The nanobody described here covers a patch of Dscam2, a Down syndrome cell adhesion molecule-like protein from entelegyne spiders. The patch is mostly beta strand, with loops at its edges, and it mixes nonpolar side chains with small polar ones and a few charges.

Target sequence: MLLRGPKFTLEPPPKVQFSNSSGTAIPCAADGRPTPVITWMKNEGQVIQDILGLRHVRHDGSLVFSPFSPDEYRADIHAATYRCIATNSVGAIASRDINVRASK

Starting nanobody: EVQLVESGGGLVKPGGSLRLSCAASGFTFSWSWFAWFRQAPGKEREFVSKIFLANLIYYADSVKGRFTISRDNAKNSLYLQMNSLRAEDTAVYYCARADLRKGDFLDIWGQGTLVTVSS

The predicted pose of the binder on its target:
């Protein structure tokens, strides 16, 4: 079986806007051999941690922002730049910067 | 100035242990992934282990179960714990890094630390 480094099959767009009432999901997918693992990072270099009720990474690799009430708005979540990272045993690649903005 | 400096090498008997350190400076550690390579006299440099972002880790078959790679982003340091050492582990060990924002290639290398496993 031949090994192959990751390539994005679904790279997120450079800008994502969503309302607090709807939330959103940002897909990210890659192929490679072995199948790449998808992780998410903020532009400052922090690996994304799930935050109950606000933000999580789904098993399919999507970054999900839950609907939220205006008093739950956090600039470090809802007005931040993200990147999707795809990694396998051969190598790793990073997506373009994804500027995320939620309306309050 | 971008630097990687290895330390912790030395002389050890077969079955013994050593812990190598790689101190990094002059670059954003959190966007980097790291690898250890080794080179025995008269041989080509060979892969030992690599650690990606989110602590995704891979080992060469020859060291699996005996060596453990780790990273400490707060200390800008990479480590290699080497247990159950054998004569064939004798080599100069190098750490190297790639910056994912620049591409997926190892562009910075340390100068190496010598590990000798001998009776």
């Amino acid at each position: 079986m031949l090994l192959r480094g990751p390539k994005f099959t679904l790279e997120p767009p450079p800008k994502v806007q969503f309302s607090n009432s709807s939330g959103t999901a940002i897909p990210c997918a890659a192929d490679g051999r072995p199948t790449p693992v998808i992780t998410w990072m903020k532009n400052e270099g922090q690996v994304i941690q799930d935050i109950l009720g606000l933000r999580h990474v789904r098993h399919d690799g999507s970054l999900v922002f839950s609907p939220f009430s205006p008093d739950e708005y956090r600039a470090d979540i809802h007005a931040a730049t993200y990147r999707c990272i795809a990694t396998n045993s051969v190598g790793a690649i990073a997506s373009r910067d994804i500027n995320v903005r939620a309306s309050k | 100035e971008v630097q990687l400096v290895e330390s912790g090498g030395g002389l050890v008997k077969p079955g013994g242990s050593l812990r190598l350190s790689c101190a990094a400076s002059g670059f954003t550690f959190s966007w980097s992934w790291f690898a250890w390579f080794r080179q025995a006299p008269g041989k080509e440099r060979e892969f030992v282990s690599k650690i990606f972002l989110a602590n995704l880790i891979y080992y060469a078959d020859s060291v699996k179960g005996r060596f453990t790679i780790s990273r400490d982003n707060a200390k800008n340091s990479l480590y290699l714990q080497m247990n159950s050492l054998r004569a064939e582990d004798t080599a100069v060990y190098y750490c190297a890094r790639a910056d994912l924002r620049k591409g997926d290639f190892l562009d910075i290398w340390g100068q190496g630390t010598l590990v000798t496993v001998s009776s």

Each effect reported here is computed from a predicted structure, and nothing is measured. Residues are numbered sequentially along each chain, without an antibody scheme.

All three binding loops take part. CDR1 lies by the target's Met41 to Gly45, CDR2 reaches Val37, Met41, Val47 and the stretch from Thr87 to Ala92, and CDR3 meets Ile85, Gly91 and Ala92. Each step makes one or two replacements in the incumbent, the best design so far.

## Step 1: S30G and F52L

Together, S30G and F52L weaken predicted affinity. In the incumbent, Ser30 of CDR1 touches the target's Gly45, while Phe52 of CDR2 covers its Thr87, Gly91 and Ala92. The variant cannot be placed reliably, so its contacts are unknown. A looser loop or the loss of a flat ring could be responsible, and neither replacement is kept.

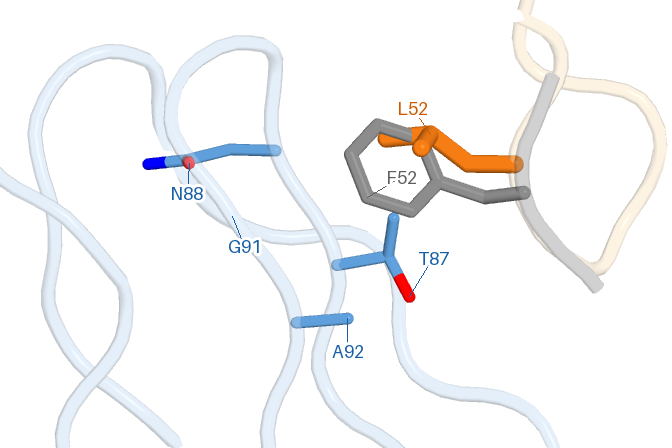
F52L, with the old side chain in gray, the new one in orange, and target residues Thr87, Asn88, Gly91 and Ala92 in blue. Here and below, any dashes link polar atoms that lie close in one sampled model; some don't hold up in repeat predictions, and the text doesn't count them.

## Step 2: L56F and Y58R

With L56F and Y58R in CDR2, affinity is expected to fall sharply. Leu56 rests on the target's Val37 and Thr87, and Tyr58 lies against its Asn88 and Ser89, hydrogen bonding to the Ser89 backbone. No dependable binding arrangement emerges afterward. Extra bulk at 56 and a flexible, charged chain at 58 are both plausible causes.

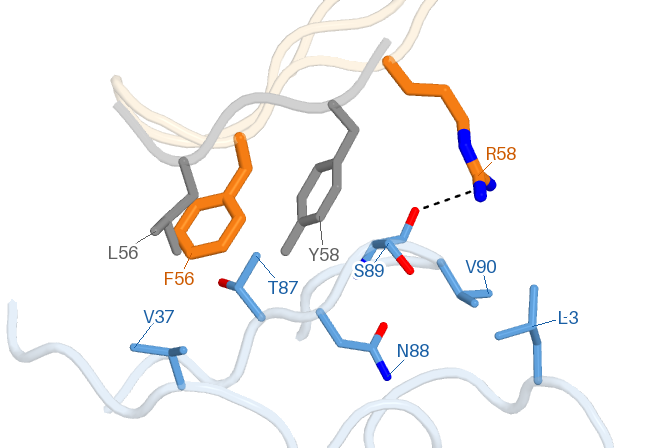
L56F and Y58R near target residues Val37, Thr87, Asn88 and Ser89.

## Step 3: Y58H and D104T

Modeled next are Y58H and D104T, which appear to impair binding severely. Both original residues hydrogen bond to the target's backbone, Tyr58 at Ser89 and CDR3's Asp104 at Ala92. Histidine is shorter than tyrosine and threonine lacks aspartate's carboxylate, so either bond could suffer, though the variant's position is too uncertain to tell.

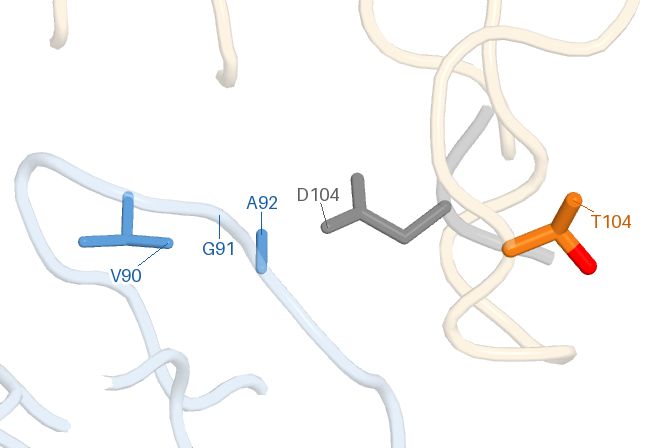
D104T beside the target's Val90, Gly91 and Ala92.

## Step 4: W31L

W31L greatly weakens predicted affinity. Trp31 in CDR1 spreads across the target's Met41, Asn43, Gly45 and Arg83 and hydrogen bonds to the Asn43 backbone. With leucine, the nanobody has no clear seat on the target. Leucine is hydrophobic too, but it probably covers too little surface, and its side chain cannot donate a hydrogen bond.

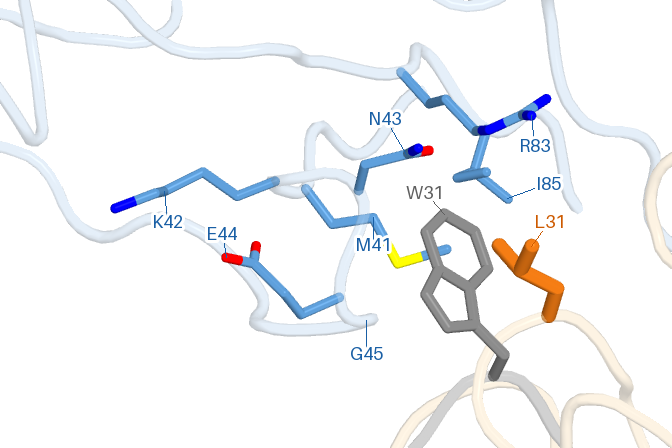
W31L with the target's Met41 to Gly45, Arg83 and Ile85.

## Step 5: R101Y

With R101Y, a steep drop in affinity is expected. Arg101 in CDR3 only grazes the target's Arg83, and removing one of two neighboring positive charges might seem harmless. Yet the tyrosine variant yields no trustworthy complex, a result that so faint a contact does not explain.

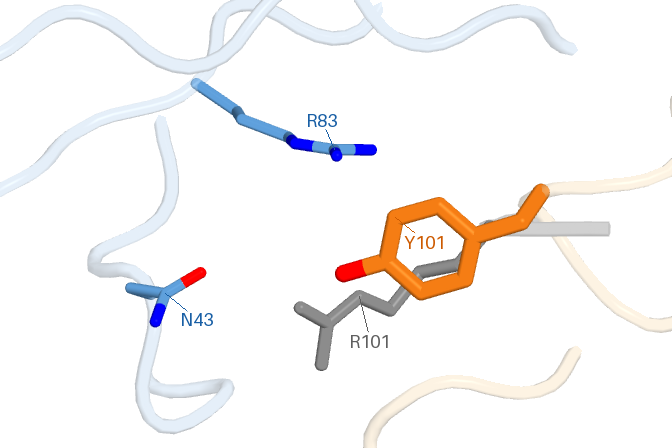
R101Y, laid onto the incumbent's pose, near the target's Asn43 and Arg83.

## Step 6: L53E

The model here is of L53E, and it appears to impair binding. Leu53 in CDR2 leans on the target's Met41, a pairing of nonpolar side chains. Where glutamate would sit is unresolved, but methionine likely offers a carboxylate little in return for the water it must shed.

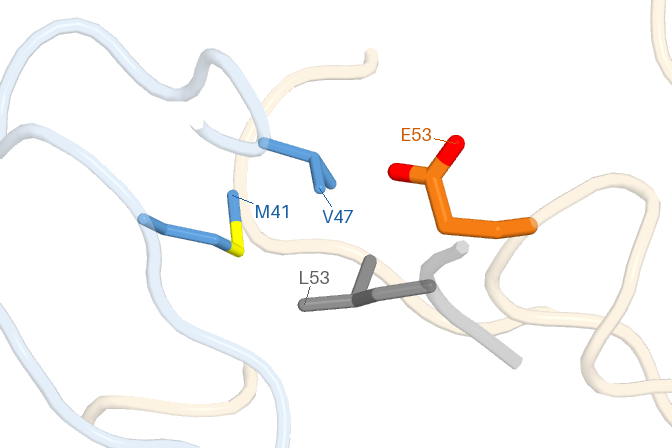
L53E beside target residues Met41 and Val47.

## Step 7: W31Y

W31Y lowers computed affinity. Tyrosine retains an aromatic ring and a hydrogen bond donor, which may be why it costs less than leucine does. Still, the variant has no convincing placement. A single ring probably cannot match tryptophan's coverage of the target's Met41 and Arg83 while also bonding to the Asn43 backbone. The starting design remains the incumbent.

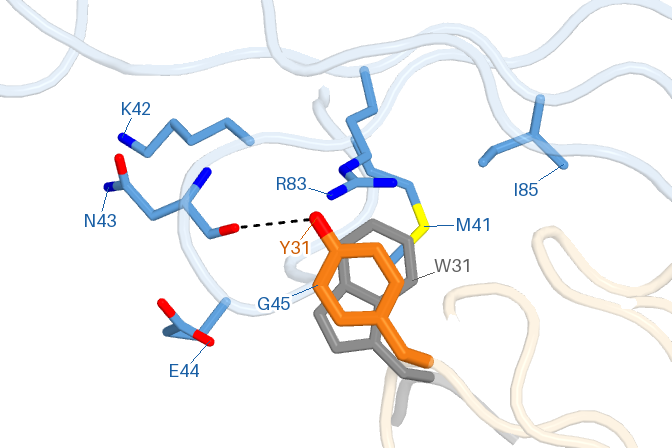
W31Y among target residues Met41, Asn43, Gly45 and Arg83.

## Step 8: L100I

Given L100I, affinity is expected to increase. Leu100 in CDR3 contacts the target's Ile85 and Ala92, and isoleucine keeps both while also reaching Ala94. The two side chains are the same size, but isoleucine branches closer to the backbone, a shape that seems to fit these nonpolar strand residues better. This variant becomes the incumbent.

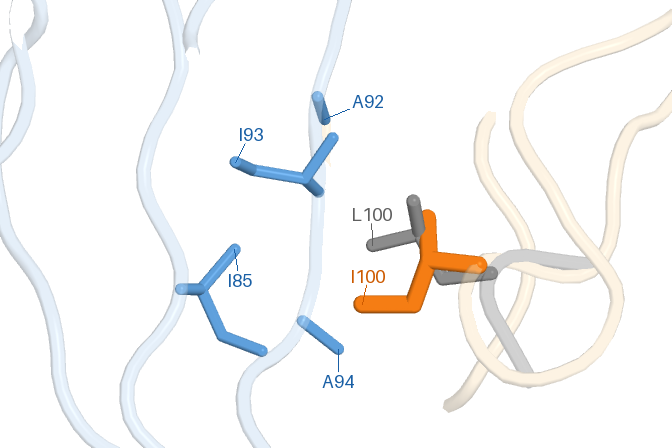
L100I with the target's Ile85, Ala92, Ile93 and Ala94.

## Step 9: L56R and F105E

Modeled as a pair, L56R and F105E appear to impair binding. Arg56 still meets the target's Val37 and Thr87, and position 105 in CDR3 has no consistent contact before or after. In CDR1, Ser30 gains a hydrogen bond to the target's Glu44 backbone, while Trp31 stops resting against Asn43. A charge beside valine may be costly, or Phe105 may help shape its own loop. Both replacements are dropped.

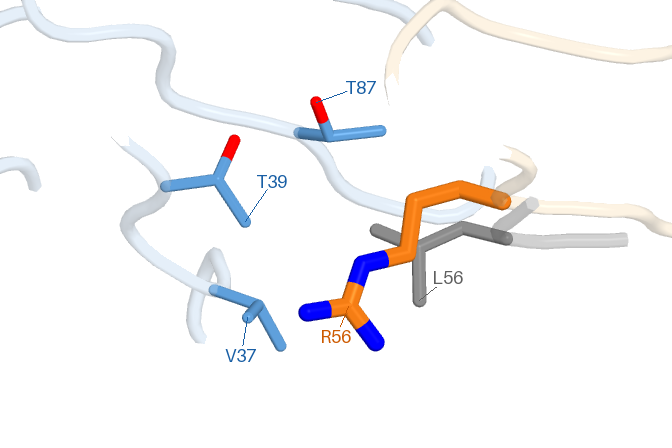
L56R beside the target's Val37, Thr39 and Thr87.

## Step 10: L56P and R101D

L56P with R101D weakens predicted affinity by a wide margin. In the incumbent, Leu56 covers the target's Val37 and Thr87, and Arg101 now rests against its Arg83. Aspartate could in principle form a salt bridge there, but no reliable complex is obtained. Proline may distort the CDR2 backbone, although its effect cannot be separated from the charge reversal.

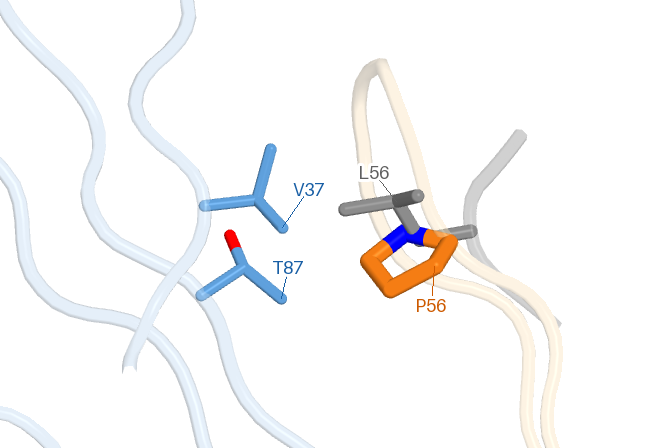
L56P near target residues Val37 and Thr87.

## Step 11: A54W and Y58H

With A54W and Y58H, affinity is expected to decrease greatly. CDR2's small Ala54 sits against the target's Thr39, where tryptophan may not fit, and histidine again risks Tyr58's bond to the target's Ser89. The new contacts cannot be established. Both variants carrying Y58H fare badly, which casts suspicion on it without isolating it.

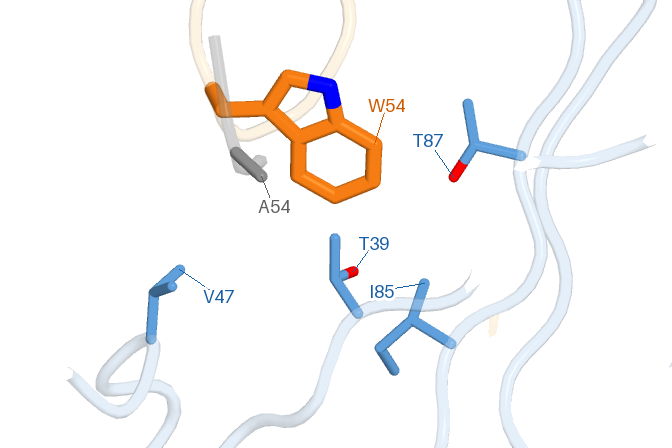
A54W with the target's Thr39, Val47, Ile85 and Thr87.

## Step 12: F52L

This time F52L is modeled alone, and it appears to impair binding severely. Phe52 lies over the target's Thr87, Gly91 and Ala92, whereas the leucine variant finds no well-defined position. Glycine and alanine leave the backbone exposed, and a flat ring probably covers such a shallow surface better than a branched chain can.

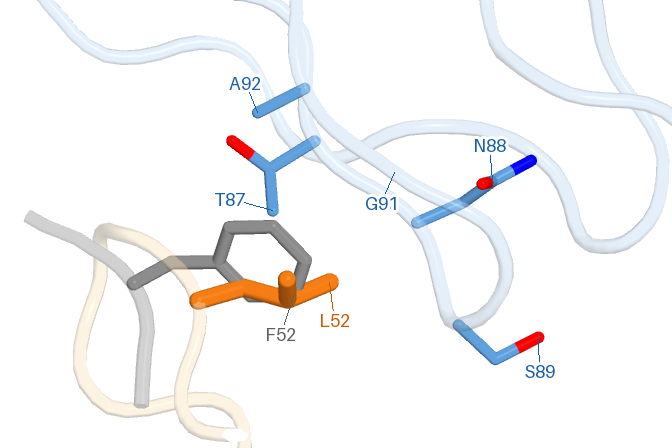
F52L beside target residues Thr87, Ser89, Gly91 and Ala92.

## Step 13: R101F

R101F sharply weakens the incumbent's predicted affinity. Arg101 lies against the target's Arg83, and although an aromatic ring can stack on arginine, this variant cannot be positioned with any certainty. The contacts offer no explanation. The incumbent still carries only L100I.

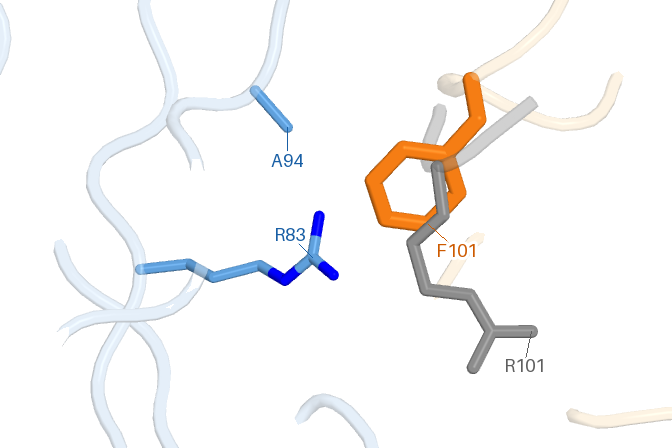
R101F near the target's Arg83 and Ala94.

## Step 14: L53F and L56I

With L53F and L56I, affinity is expected to rise. Phe53 keeps leucine's contact with the target's Met41, and Ile56 stays on its Val37 and Thr87. The binder's Ser30 also gains a hydrogen bond to the target's Glu44 backbone. Aromatic rings pair well with methionine, and isoleucine may nestle better among branched neighbors, so either could contribute. Both pass into the new incumbent.

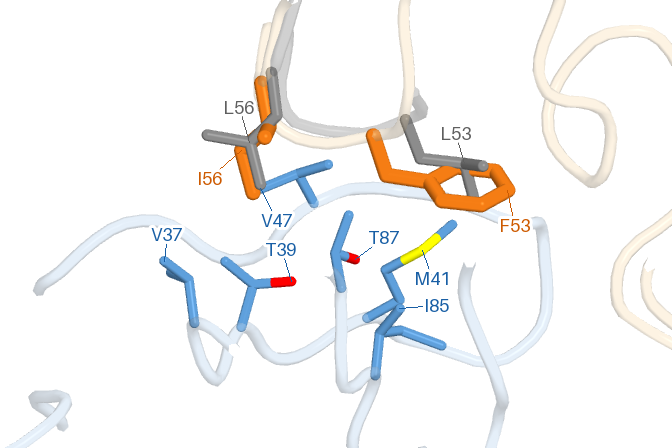
L53F and L56I with target residues Val37, Met41, Val47 and Thr87.

## Step 15: I56W

In the model, I56W appears to impair binding greatly. Tryptophan retains isoleucine's contacts with the target's Val37 and Thr87 and extends to Asn88, while the binder's Ile100 gains a backbone hydrogen bond with the target's Ala94. However, CDR2's Ala54 loses touch with the target's Thr39, as does Tyr58 with Asn88. The large ring seems to displace its own neighbors, and Ile56 stays.

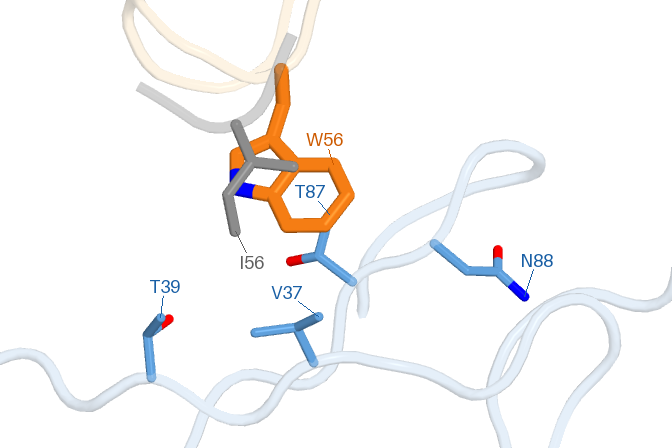
I56W beside the target's Val37, Thr39, Thr87 and Asn88.

## Step 16: R101F

Made in the current incumbent, R101F improves predicted affinity and is kept. Where Arg101 only brushes the target's Arg83, Phe101 settles against it, though Ser30 loses its bond to the target's Glu44. A ring facing a positive charge may be more favorable than a second arginine, but that cannot be the whole story, given step 13. The two backgrounds differ only by L53F and L56I, which perhaps steady the interface enough for the ring to be useful.

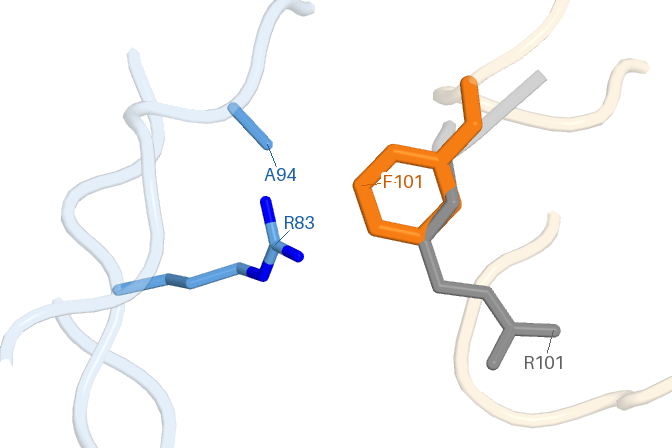
R101F with target residues Arg83 and Ala94.

## What the target asks of a binder

The best design overall carries L53F, L56I, L100I and R101F. It ranks far above the start, and its interface is predicted with confidence.

Final nanobody: EVQLVESGGGLVKPGGSLRLSCAASGFTFSWSWFAWFRQAPGKEREFVSKIFFANIIYYADSVKGRFTISRDNAKNSLYLQMNSLRAEDTAVYYCARADIFKGDFLDIWGQGTLVTVSS

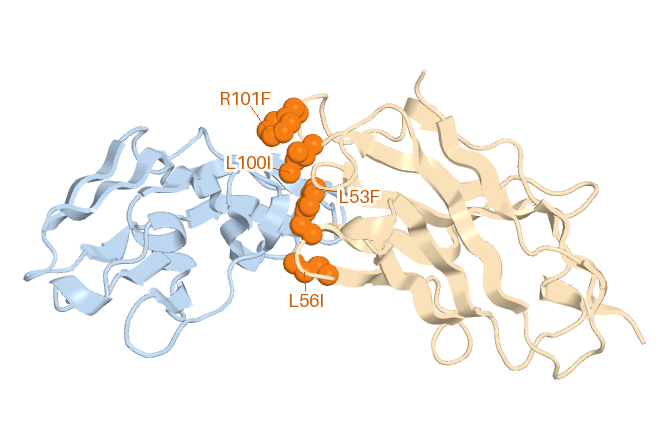
The whole final complex, with the target in pale blue, the binder in pale orange, and side chains that differ from the start as orange spheres.

The predictions favor broad aromatic side chains at two binder positions: Trp31 across the target's Met41, Asn43, Gly45 and Arg83, and Phe52 over its Thr87, Gly91 and Ala92. They also prefer isoleucine to leucine at binder position 100, against the target's Ile85 and Ala92 to Ala94. Phe53 and Ile56 are favored as a pair, and Phe101 helps against the target's Arg83 only with that pair present.

Around these contacts, the binder's Lys50 and Tyr58 hydrogen bond to the target's backbone at Ser89, as Asp104 does at Ala92. They look worth keeping, as does the small Ala54, although none is tested alone.

The predictions argue against smaller side chains at binder positions 31 and 52, glutamate at 53 and tryptophan at 56. They also show that a replacement rejected in one background can be favored once another loop has changed.